The target is a (2Fe-2S)-binding protein from Pseudomonadota.

Target sequence, whose residues carry no prefix below: MSDGGVMNTETFLCRAADVPDGGALKIERAGRPPLAVFNVGGRFFVTDDTCTHGEASLSEGEIDADECVVECPWHSGAFDLATGKPCGAPCTIALKIHAFECRDGALYLLG

Starting antibody Fv, with heavy (H:) and light (L:) chains each numbered sequentially: VH: EVQLQESGPSLVKPSQTLSLTCSVTGDSITSQWWSWIRKFPGNKLEYMGYINTGGSTFYHPSLKSRISITRDTSKNQYYLQLNSVTTEDTATYYCARSPLKYWGQGTSVTVSS VL: DIVLTQSPATLSVTPGDSVSLSCRASQSTGSPVHWYQQKSHESPRLLIKYTSQSMSGIPSRFSGSGSGTDFTLSINSVETEDFGMYFCQQGYKGLRTFGGGTKLEIK

Structure prediction before any mutation:
Amino acid sequence: MSDGGVMNTETFLCRAADVPDGGALKIERAGRPPLAVFNVGGRFFVTDDTCTHGEASLSEGEIDADECVVECPWHSGAFDLATGKPCGAPCTIALKIHAFECRDGALYLLG
Amino acid sequence: EVQLQESGPSLVKPSQTLSLTCSVTGDSITSQWWSWIRKFPGNKLEYMGYINTGGSTFYHPSLKSRISITRDTSKNQYYLQLNSVTTEDTATYYCARSPLKYWGQGTSVTVSS
Amino acid sequence: DIVLTQSPATLSVTPGDSVSLSCRASQSTGSPVHWYQQKSHESPRLLIKYTSQSMSGIPSRFSGSGSGTDFTLSINSVETEDFGMYFCQQGYKGLRTFGGGTKLEIK
């Protein structure tokens, strides 16, 4: 009896404890764009780290915990962390959101 | 229910250091970004700087040589220190939580001999 | 540094008038503008964030718009409670600056 019919390729992102509440962690990836992991009141979000408006790092951006958005540190445009939808000008291109799983205190990228 | 309250002296002599405290209730000081803003006579607002969740600070360039923003997480407070004040530092000082949704009541500070 | 110039400095109106308050940035940065109201003896109140997003609880007569260097706060049918100071604010590259303010007063 084999479980080999379902091989979900999971990539380790970080320990949940390494992302403090109200904070973020930049995840470098060999040969791929970096990701950002956000913690908002114990809820986690994984996005592209690079702002769609420019080269800014969203893991360094201000998080509005009430609205669950992150503000680009360069142009001050904001993105909804759950959907990637830009919230207010000038950004019109949505931020990519990545599916993940949290198990045993660690986050894993799915897909 | 997030509440901020400024405290400190209302009168400071020129060349001295202005020290203010912001006491925060209803929120954790380490999970948000916290700012100082002042309003001069004549209704001009100046953003002075912030301290972020990780404890890193940003200061308005005109103040960078004189300003310090710090925090004490055990007291849920953060602080403004402005060195070498002059009469031009006379203002109402506000603490605020970024993105500047929650403000303290403000404290009036006069710099005068 | 980005300088925000608000005009007019004072706007005298009768309740029921519709008005627009101007905020002009010294250069186009692509950054949004936020709007604050401050009444006598009160702290500033955030009305509009990210140029056009009204804060929860703000009357619908308030709206914001703009792009590039030109931003506007509009008040449709001014009410007596609306009199006070209005400030715009931007935060390009983390350096937040405010405009000089517009005083909205009764004619």
């Amino acid at each position: 009896m084999s479980d080999g019919g379902v091989m979900n390729t999971e990539t380790f992102l970080c320990r949940a404890a390494d992302v403090p509440d109200g904070g973020a962690l930049k995840i470098e990836r060999a040969g791929r764009p970096p990701l950002a992991v956000f913690n908002v009141g114990g809820r986690f979000f994984v996005t592209d780290d690079t702002c769609t408006h420019g080269e800014a790092s969203l893991s360094e951006g201000e998080i509005d915990a009430d609205e669950c958005v992150v503000e680009c540190p360069w142009h001050s445009g904001a993105f909804d962390l759950a959907t990637g939808k830009p919230c207010g000008a000038p950004c019109t291109i949505a931020l990519k959101i990545h599916a993940f799983e949290c198990r045993d205190g660690a986050l894993y990228l799915l897909g | 229910e997030v509440q901020l309250q400024e405290s400190g002296p209302s009168l400071v002599k020129p060349s001295q250091t202005l020290s203010l405290t912001c006491s925060v209730t209803g929120d954790s000081i380490t999970s948000q970004w916290w700012s100082w803003i002042r309003k001069f006579p004549g209704n001009k607002l100046e953003y002075m700087g912030y301290i972020n969740t990780g404890g890193s600070t940003f200061y308005h360039p005109s103040l960078k040589s004189r300003i310090s923003i710090t925090r004490d997480t055990s007291k849920n407070q953060y602080y403004l220190q402005l060195n070498s004040v002059t009469t031009e530092d006379t203002a109402t000082y506000y603490c605020a939580r970024s993105p500047l949704k929650y403000w303290g009541q403000g404290t009036s500070v006069t710099v005068s001999s | 540094d980005i300088v925000l110039t608000q005009s007019p400095a004072t706007l005298s109106v009768t309740p029921g008038d519709s008005v627009s308050l101007s905020c002009r940035a010294s250069q186009s940065t692509g950054s949004p503008v936020h709007w604050y109201q401050q009444k006598s003896h009160e702290s500033p109140r955030l009305l509009i964030k990210y140029t056009s997003q009204s804060m929860s609880g703000i009357p619908s007569r308030f709206s914001g718009s703009g792009s590039g260097t030109d931003f506007t706060l509009s008040i449709n049918s001014v009410e007596t409670e609306d009199f006070g100071m209005y400030f715009c604010q931007q935060g390009y590259k983390g350096l937040r600056t405010f405009g000089g303010g517009t005083k909205l007063e009764i004619k």

Every structure and binding outcome here is a computational prediction, and none comes from an assay.

Q: In the starting design, our first parent, L:Tyr50 hydrogen-bonds to Glu71 and rests against Ala78 and Cys87, while L:Tyr92 lies against His75. Does L:Y50F/L:Y92R weaken predicted binding?

A: Yes, severely, so the parent stays. L:Phe50 has no hydroxyl to offer Glu71 and keeps only Ala78. L:Arg92 leaves His75 to bond with the backbone of Pro73 and Trp74. Those new bonds apparently cannot repay what the tyrosines provided.

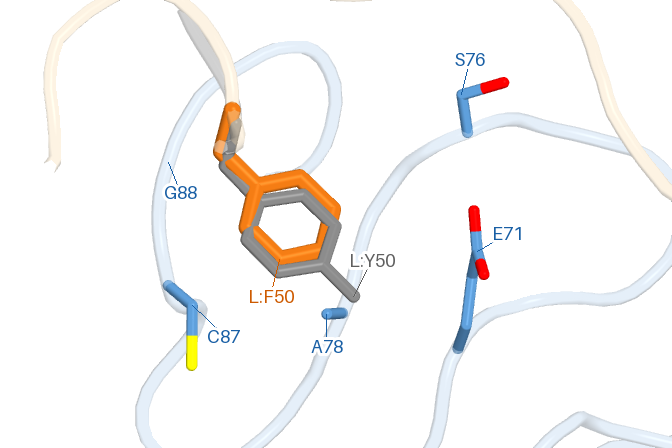
L:Y50F near Glu71, Ala78 and Cys87, with the old side chain in gray, the new one in orange and target residues in blue. These views use one predicted model apiece and draw its polar contacts as dashes; some don't hold up in repeat predictions, and the text doesn't count them.

Q: H:Ser31 touches Asp21, L:Ser31 hydrogen-bonds to the His75 backbone, and L:Tyr92 meets that same histidine. Could you say whether the binder is predicted to attach better after H:S31I/L:S31D/L:Y92F?

A: No, it attaches less well in the model. H:Ile31 still touches Asp21, but L:Asp31 loses the hydrogen bond and L:Phe92 only grazes Trp74 and Ser76. A looser hold on His75 is a plausible cause.

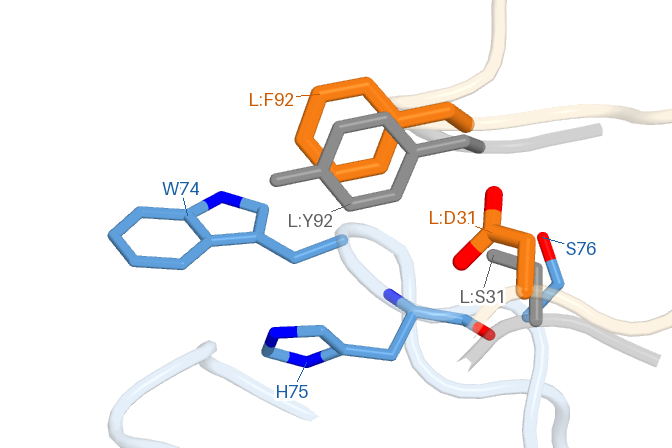
L:Y92F and L:S31D beside Trp74, His75 and Ser76.

Q: L:Thr29 only brushes His75, which L:Tyr92 contacts more fully. Is predicted complex formation favoured or disfavoured by L:T29L/L:Y92Q?

A: Disfavoured. L:Leu29 finds no lasting partner, and L:Gln92 slips off His75, just skimming Trp74 and Ser76. A flexible amide may be a poor substitute for a broad ring here.

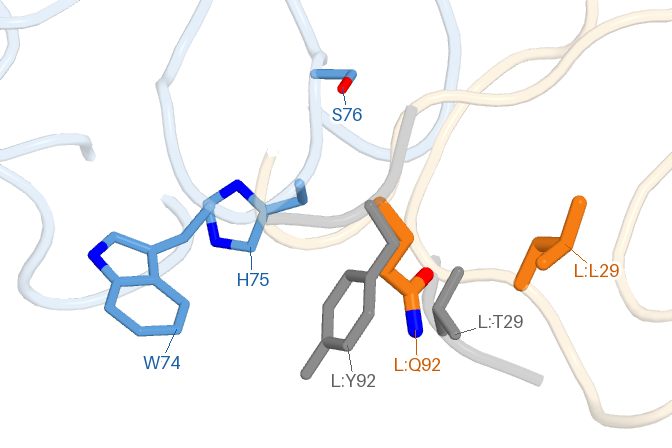
L:Y92Q and L:T29L with Trp74, His75 and Ser76.

Q: L:Gly30 sits at the fringe of His75 and Pro90, and the backbone of L:Gly91 hydrogen-bonds to Ser76. Is L:G30D/L:G91P predicted to be harmful or helpful?

A: Helpful, apparently, and this becomes the parent. L:Asp30 edges toward His53, while L:Pro91 trades the hydrogen bond for packing against Ser76. Nearby, the backbone of L:Thr29 takes over from L:Ser31 in bonding to His75, and L:Pro32 shifts from Ser76 to Ala89. Replacing flexible glycines may steady both loops, though neither replacement can take sole credit.

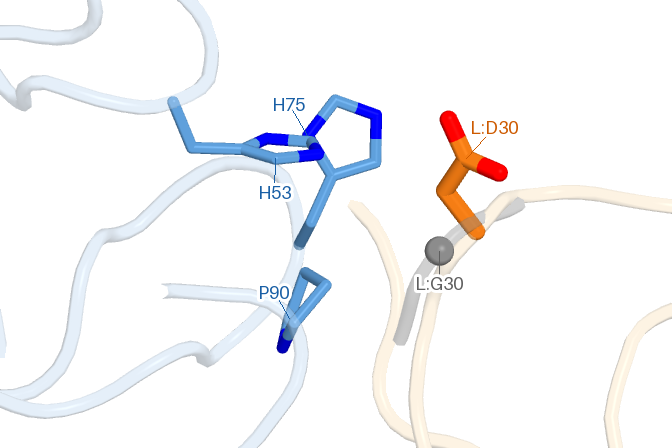
L:G30D alongside His53, His75 and Pro90.

Q: H:Ser31 touches Asp21, and H:Pro99 sits against Asp64. I need a binder predicted to be at least as good as the parent. Does H:S31R/H:P99L clear that bar?

A: Yes, and surpasses it, so both replacements carry forward. H:Arg31 forms a salt bridge with Asp21. H:Leu99 spreads across Glu62, Asp64 and Glu71, and its backbone hydrogen-bonds to Glu62, although H:Ser98 gives up a bond there. Unlike proline, leucine has a backbone NH to donate, which may help along this target strand.

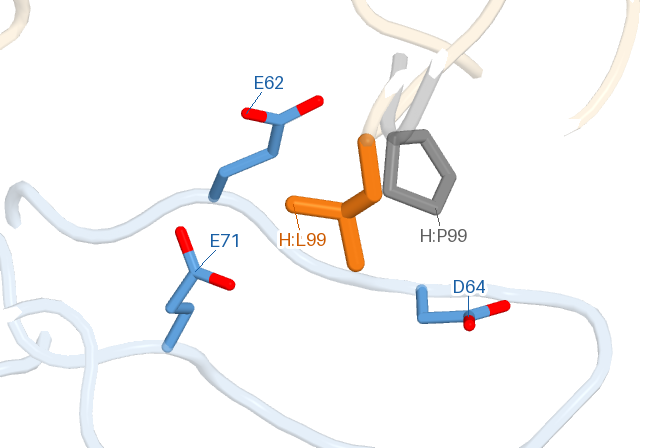
H:P99L next to Glu62, Asp64 and Glu71.

Q: H:Lys101 forms salt bridges with Asp64 and Asp66, and L:Pro32 leans on Ala89. How would you characterise the predicted outcome of H:K101R/L:P32R?

A: Greatly impaired binding. H:Arg101 keeps Asp64 but drops Asp66. L:Arg32 bonds to Ser76 and the backbone from Cys87 to Ala89, yet L:Thr29 and L:Tyr92 lose His75, and L:Tyr50 loses Glu71. The long arginine at L:32 seems to win its contacts by displacing its neighbours.

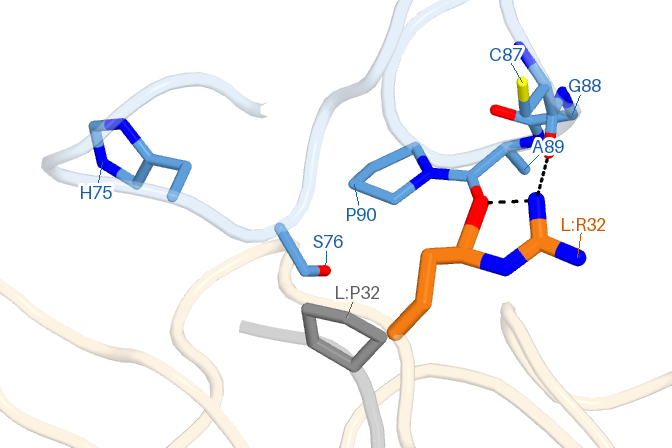
L:P32R among His75, Ser76 and the stretch from Cys87 to Pro90.

Q: L:Pro32 contacts Ala89, and L:Tyr92 contacts His75. Does L:P32L/L:Y92L weaken binding in the model?

A: Yes, it does. L:Leu32 moves over to Ser76 and Pro90, and L:Leu92 still reaches His75. The contacts alone do not explain the drop, though proline's rigidity or tyrosine's flat face may be missed.

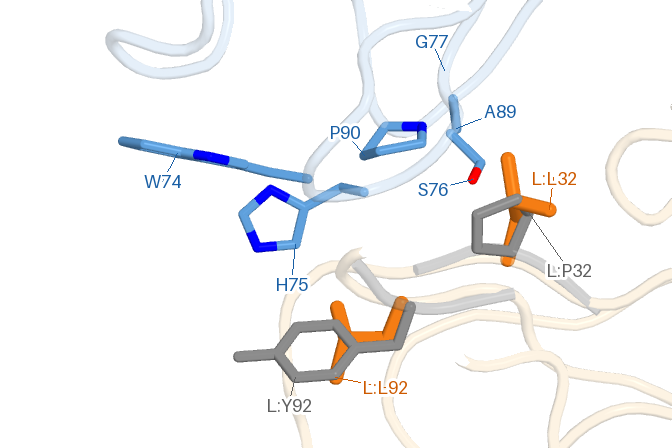
L:P32L and L:Y92L near His75, Ser76, Ala89 and Pro90.

Q: In the current parent, L:Ser31 again hydrogen-bonds to the His75 backbone, with L:Tyr92 against the same residue. Could you say whether L:S31H/L:Y92V is expected to make the binder attach better?

A: No, the prediction is that it attaches less well. L:His31 bonds to the Trp74 backbone instead, and L:Val92 makes no steady contact. The backbone bonds from L:Thr29 to His75 and L:Lys93 to Trp74 also disappear, suggesting a disturbed fit along this target loop.

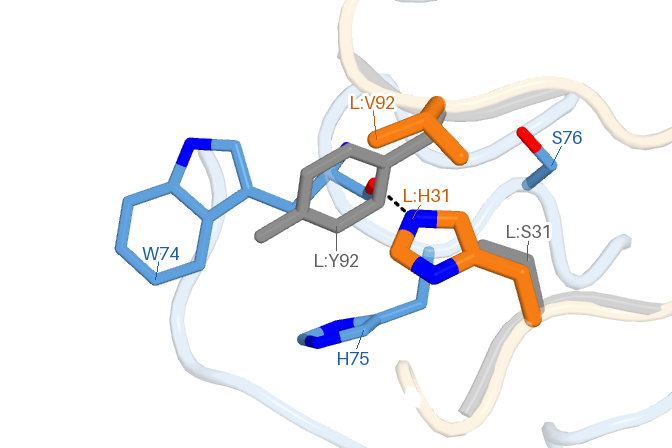
L:S31H and L:Y92V around Trp74, His75 and Ser76.

Q: H:Lys101 pairs with Asp64 and Asp66, while L:Lys93 lies along Trp74 and bonds to it backbone to backbone. Is complex formation predicted to be favoured or disfavoured by H:K101R/L:K93R?

A: Neither; it looks about the same, and the parent stays. H:Arg101 keeps Asp64 and swaps Asp66 for Glu67, while L:Arg93 reproduces the lysine's contacts. Both preserve charge and reach. This also points to L:P32R as the likelier problem when H:K101R appeared earlier.

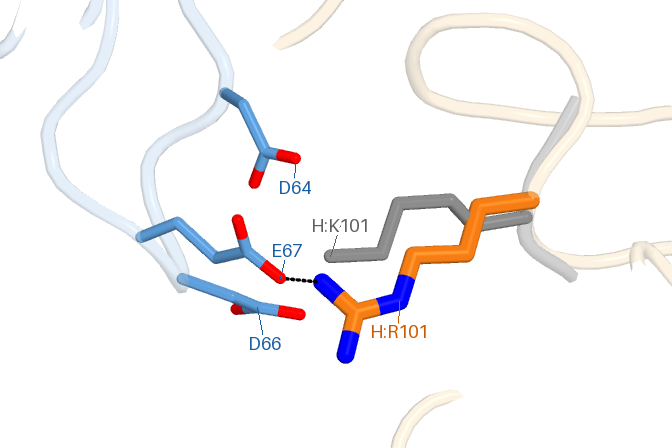
H:K101R with Asp64, Asp66 and Glu67.

Q: H:Ser98 makes only glancing contact with Glu62 and Ile63, and L:Ser31 bonds to the His75 backbone. Is H:S98K/L:S31N harmful or helpful to modelled binding?

A: Very harmful, apparently. H:Lys98 gains a salt bridge with Glu62, but L:Asn31 touches His75 without the hydrogen bond. L:Thr29 and L:Tyr92 let go of His75 too, and H:Thr53 leaves Gly22. The larger side chains may push the binder out of position at a cost the new charge pair cannot cover.

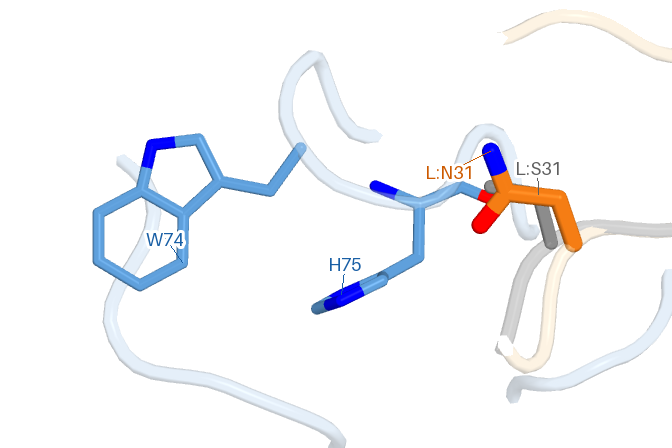
L:S31N beside Trp74 and His75.

Q: L:Asp30 now rests against His53, and L:Pro91 against Ser76. If the bar is predicted binding at least as good as the parent's, does L:D30Q/L:P91L clear it?

A: No, it falls short. L:Gln30 keeps His53, and L:Leu91 reaches Pro73 as well as Ser76. Farther off, H:Tyr102 loses a hydrogen bond to Asp66. The extra packing may be worth less than the aspartate's charge or the proline's constraint on the loop.

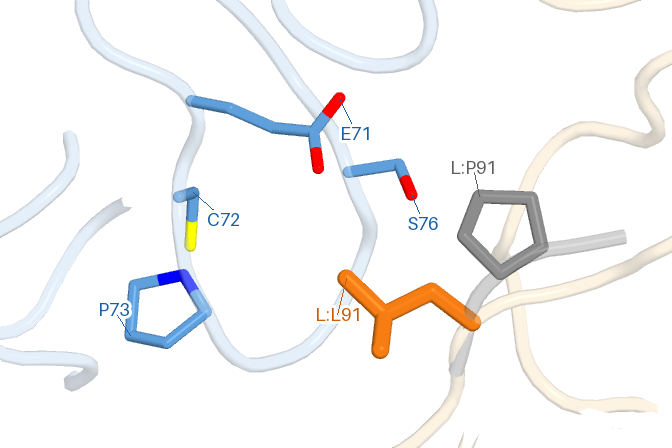
L:P91L near Glu71, Pro73 and Ser76.

Q: H:Arg97 forms a salt bridge with Asp66, L:Gln53 hydrogen-bonds to the Cys87 backbone, and L:Tyr92 meets His75. What binding outcome is computed for H:R97S/L:Q53K/L:Y92S?

A: Impaired binding. H:Ser97 has no stable contact, L:Lys53 only grazes Glu67, and L:Ser92 hardly reaches Trp74 and Ser76. H:Lys101 also loses its bridge to Asp64. Each replacement removes an interaction, so the blame may be shared.

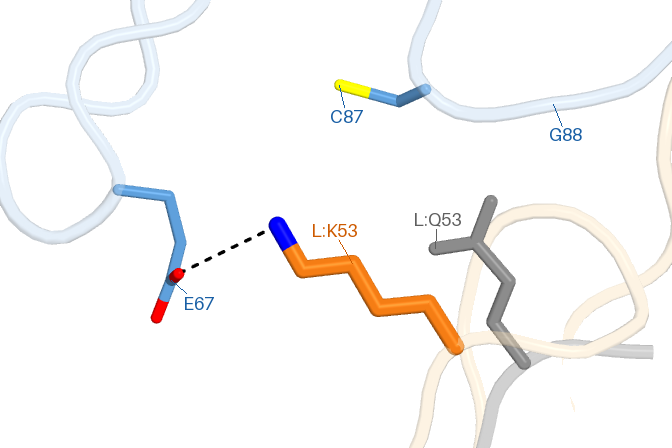
L:Q53K with Glu67, Cys87 and Gly88.

Q: H:Leu99 bonds to Glu62 and covers it along with Asp64 and Glu71. L:Val33 has no regular target contact, and L:Pro91 sits against Ser76. Is H:L99A/L:V33A/L:P91G predicted to weaken binding?

A: Yes, it is. H:Ala99 keeps the backbone bond but loses the packing, L:Ala33 stays clear of the target, and L:Gly91 scarcely meets Ser76. H:Tyr102 loses Asp66 again. The smaller residues probably leave gaps and looser loops.

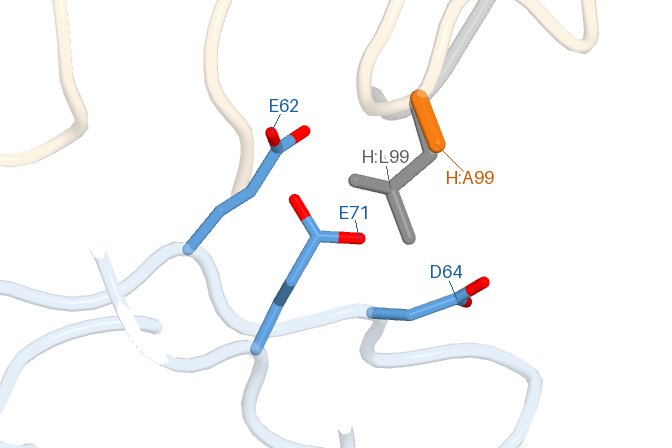
H:L99A opposite Glu62, Asp64 and Glu71.

Q: H:Arg31 pairs with Asp21, H:Leu99 spans Glu62, Asp64 and Glu71, and H:Lys101 bridges Asp64 and Asp66. Could you say whether the modelled binder attaches better after H:R31Y/H:L99F/H:K101S?

A: No, it attaches less well. H:Phe99 keeps the leucine's contacts and adds Ile63. However, H:Tyr31 touches Asp21 without a salt bridge, H:Ser101 falls out of contact, and H:Tyr102 releases Asp66. Removing positive charge opposite so acidic a surface is a likely cause, which leaves phenylalanine's own effect uncertain.

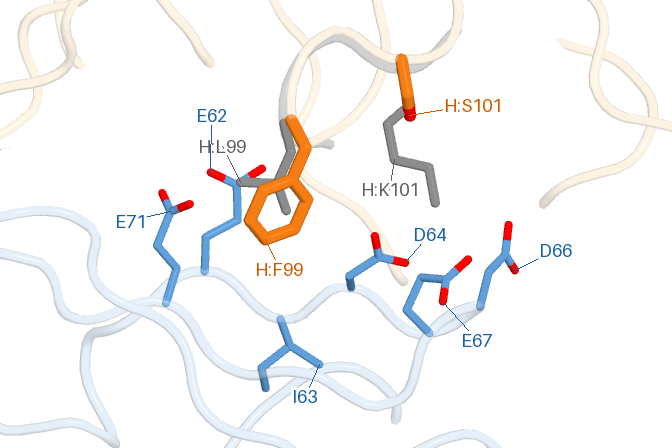
H:L99F and H:K101S near Glu62, Ile63, Asp64, Asp66 and Glu71.

Q: L:Asp30 contacts His53, while L:Tyr50 hydrogen-bonds to Glu71 and lies over Ala78 and Gly88. Does L:D30H/L:Y50F favour or disfavour complex formation in the prediction?

A: It disfavours it. L:His30 only skirts His53, His75 and Pro90. L:Phe50 retains the packing but cannot bond to Glu71. Both designs with L:Y50F have lost ground, hinting that the hydroxyl matters, although each carried a second replacement.

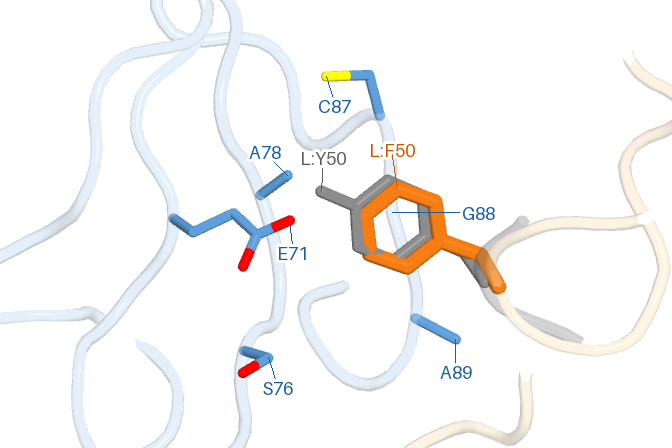
L:Y50F among Glu71, Ala78 and Gly88.

Q: H:Leu99 touches Glu62, Asp64 and Glu71, L:Ser31 bonds to the His75 backbone, and L:Gly94 brushes Pro73. Is H:L99I/L:S31Q/L:G94A expected to be harmful or helpful?

A: Harmful, apparently, and by a wide margin. H:Ile99 no longer reaches Glu71, L:Gln31 redirects its bond to the Trp74 backbone, and L:Ala94 still just brushes Pro73. L:Thr29 and L:Tyr92 lose His75, and H:Lys101 loses its Asp64 bridge. As with histidine and asparagine, a larger residue at L:31 seems to unsettle the grip on His75.

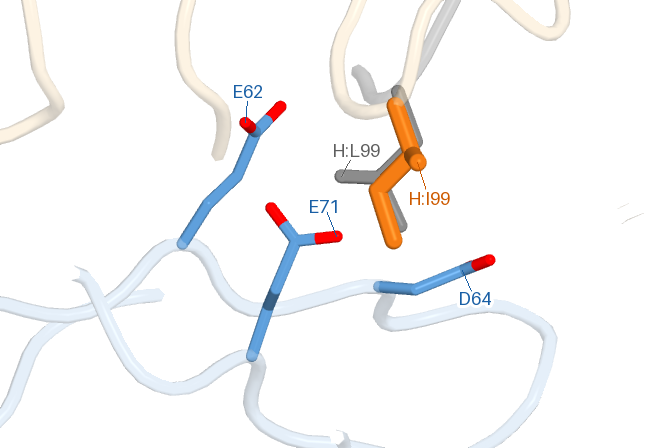
H:L99I beside Glu62, Asp64 and Glu71.

Q: H:Trp33 lies against Gly61 and Glu62, H:Leu99 covers Glu62, Asp64 and Glu71, and L:Tyr50 bonds to Glu71. I want predicted binding no worse than the parent's. Does H:W33H/H:L99R/L:Y50M deliver?

A: No, it falls far short. H:Arg99 makes salt bridges with Asp64 and Glu71, but H:His33 loses Gly61 and L:Met50 touches only Gly88. Contacts with Asp66, His53 and Ala89 fade elsewhere. Added charge seems unable to make up for losing the large aromatic side chains.

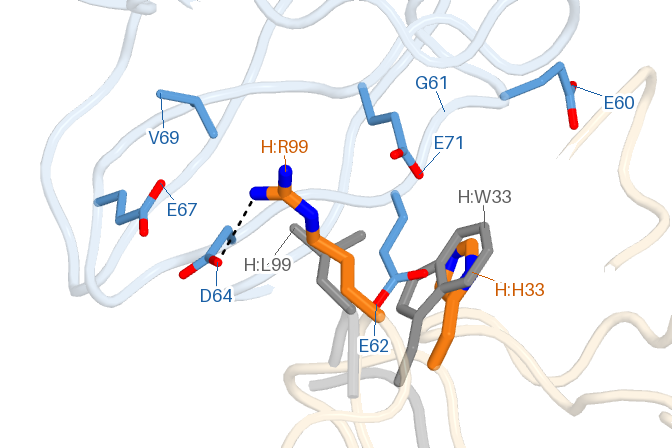
H:L99R and H:W33H with Gly61, Glu62, Asp64 and Glu71.

Q: H:Arg31 forms a salt bridge with Asp21, H:Gln32 lightly touches Ile63 and Ala65, and L:Lys93 holds Trp74. How would you characterise predicted binding after H:R31S/H:Q32H/L:K93R?

A: Improved binding, and this design becomes the parent. The restored H:Ser31 hydrogen-bonds to Asp21, H:His32 grazes Ala65, and L:Arg93 holds Trp74 as before. H:Lys101 also settles against Asp64. These modest shifts do not clearly explain the gain. They do suggest that the Asp21 salt bridge is dispensable, and that H:P99L may have driven the earlier improvement.

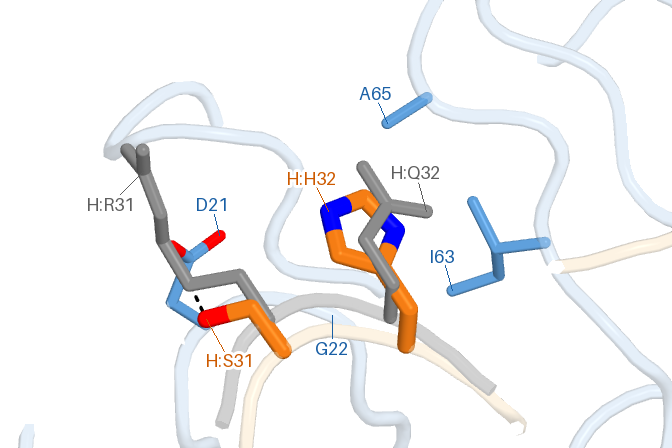
H:R31S and H:Q32H near Asp21, Gly22, Ile63 and Ala65.

That design is the best overall. It carries H:Q32H/H:P99L/L:G30D/L:G91P/L:K93R relative to the start and is predicted to bind far better, with a confidently modelled interface.

Final sequence: VH: EVQLQESGPSLVKPSQTLSLTCSVTGDSITSHWWSWIRKFPGNKLEYMGYINTGGSTFYHPSLKSRISITRDTSKNQYYLQLNSVTTEDTATYYCARSLLKYWGQGTSVTVSS VL: DIVLTQSPATLSVTPGDSVSLSCRASQSTDSPVHWYQQKSHESPRLLIKYTSQSMSGIPSRFSGSGSGTDFTLSINSVETEDFGMYFCQQPYRGLRTFGGGTKLEIK

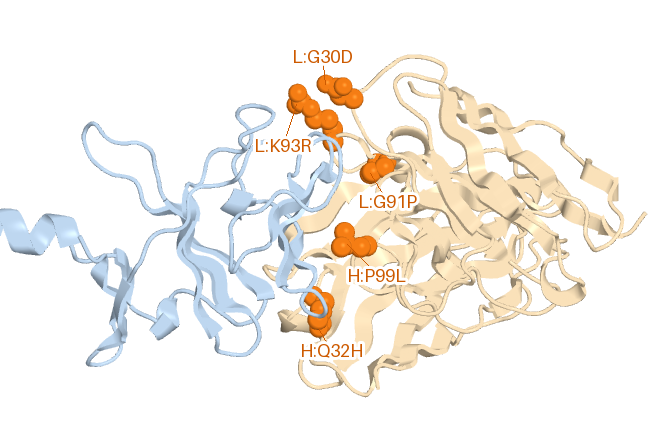
The whole final complex, with the target in pale blue, the binder in pale orange and side chains that differ from the start as orange spheres.

So what does this target want? Along its acidic stretch from Glu62 to Asp66, the predictions favour positive side chains at H:97, H:101 and L:96, supported by hydrogen bonds from H:Ser98 and H:Tyr102. They also favour tryptophan at H:33 against Gly61 and Glu62, and leucine at H:99, which offers both packing and a backbone bond. A serine at H:31 is enough for Asp21.

Around Trp74, His75 and Ser76, the predictions favour a close fit: backbone bonding from L:Thr29, a small serine at L:31, tyrosine at L:92, and arginine or lysine at L:93. Aspartate at L:30 engages His53, and prolines at L:32 and L:91 meet Ala89 and Ser76. L:Tyr50 supplies a hydroxyl for Glu71, while L:Gln53 bonds to the Cys87 backbone.

The predictions argue against enlarging L:31 or L:32, replacing either L:Tyr50 or L:Tyr92, stripping charge from H:97 or H:101, and gaining salt bridges at the expense of established contacts. Since every trial combines replacements, these preferences remain inferences about the individual positions.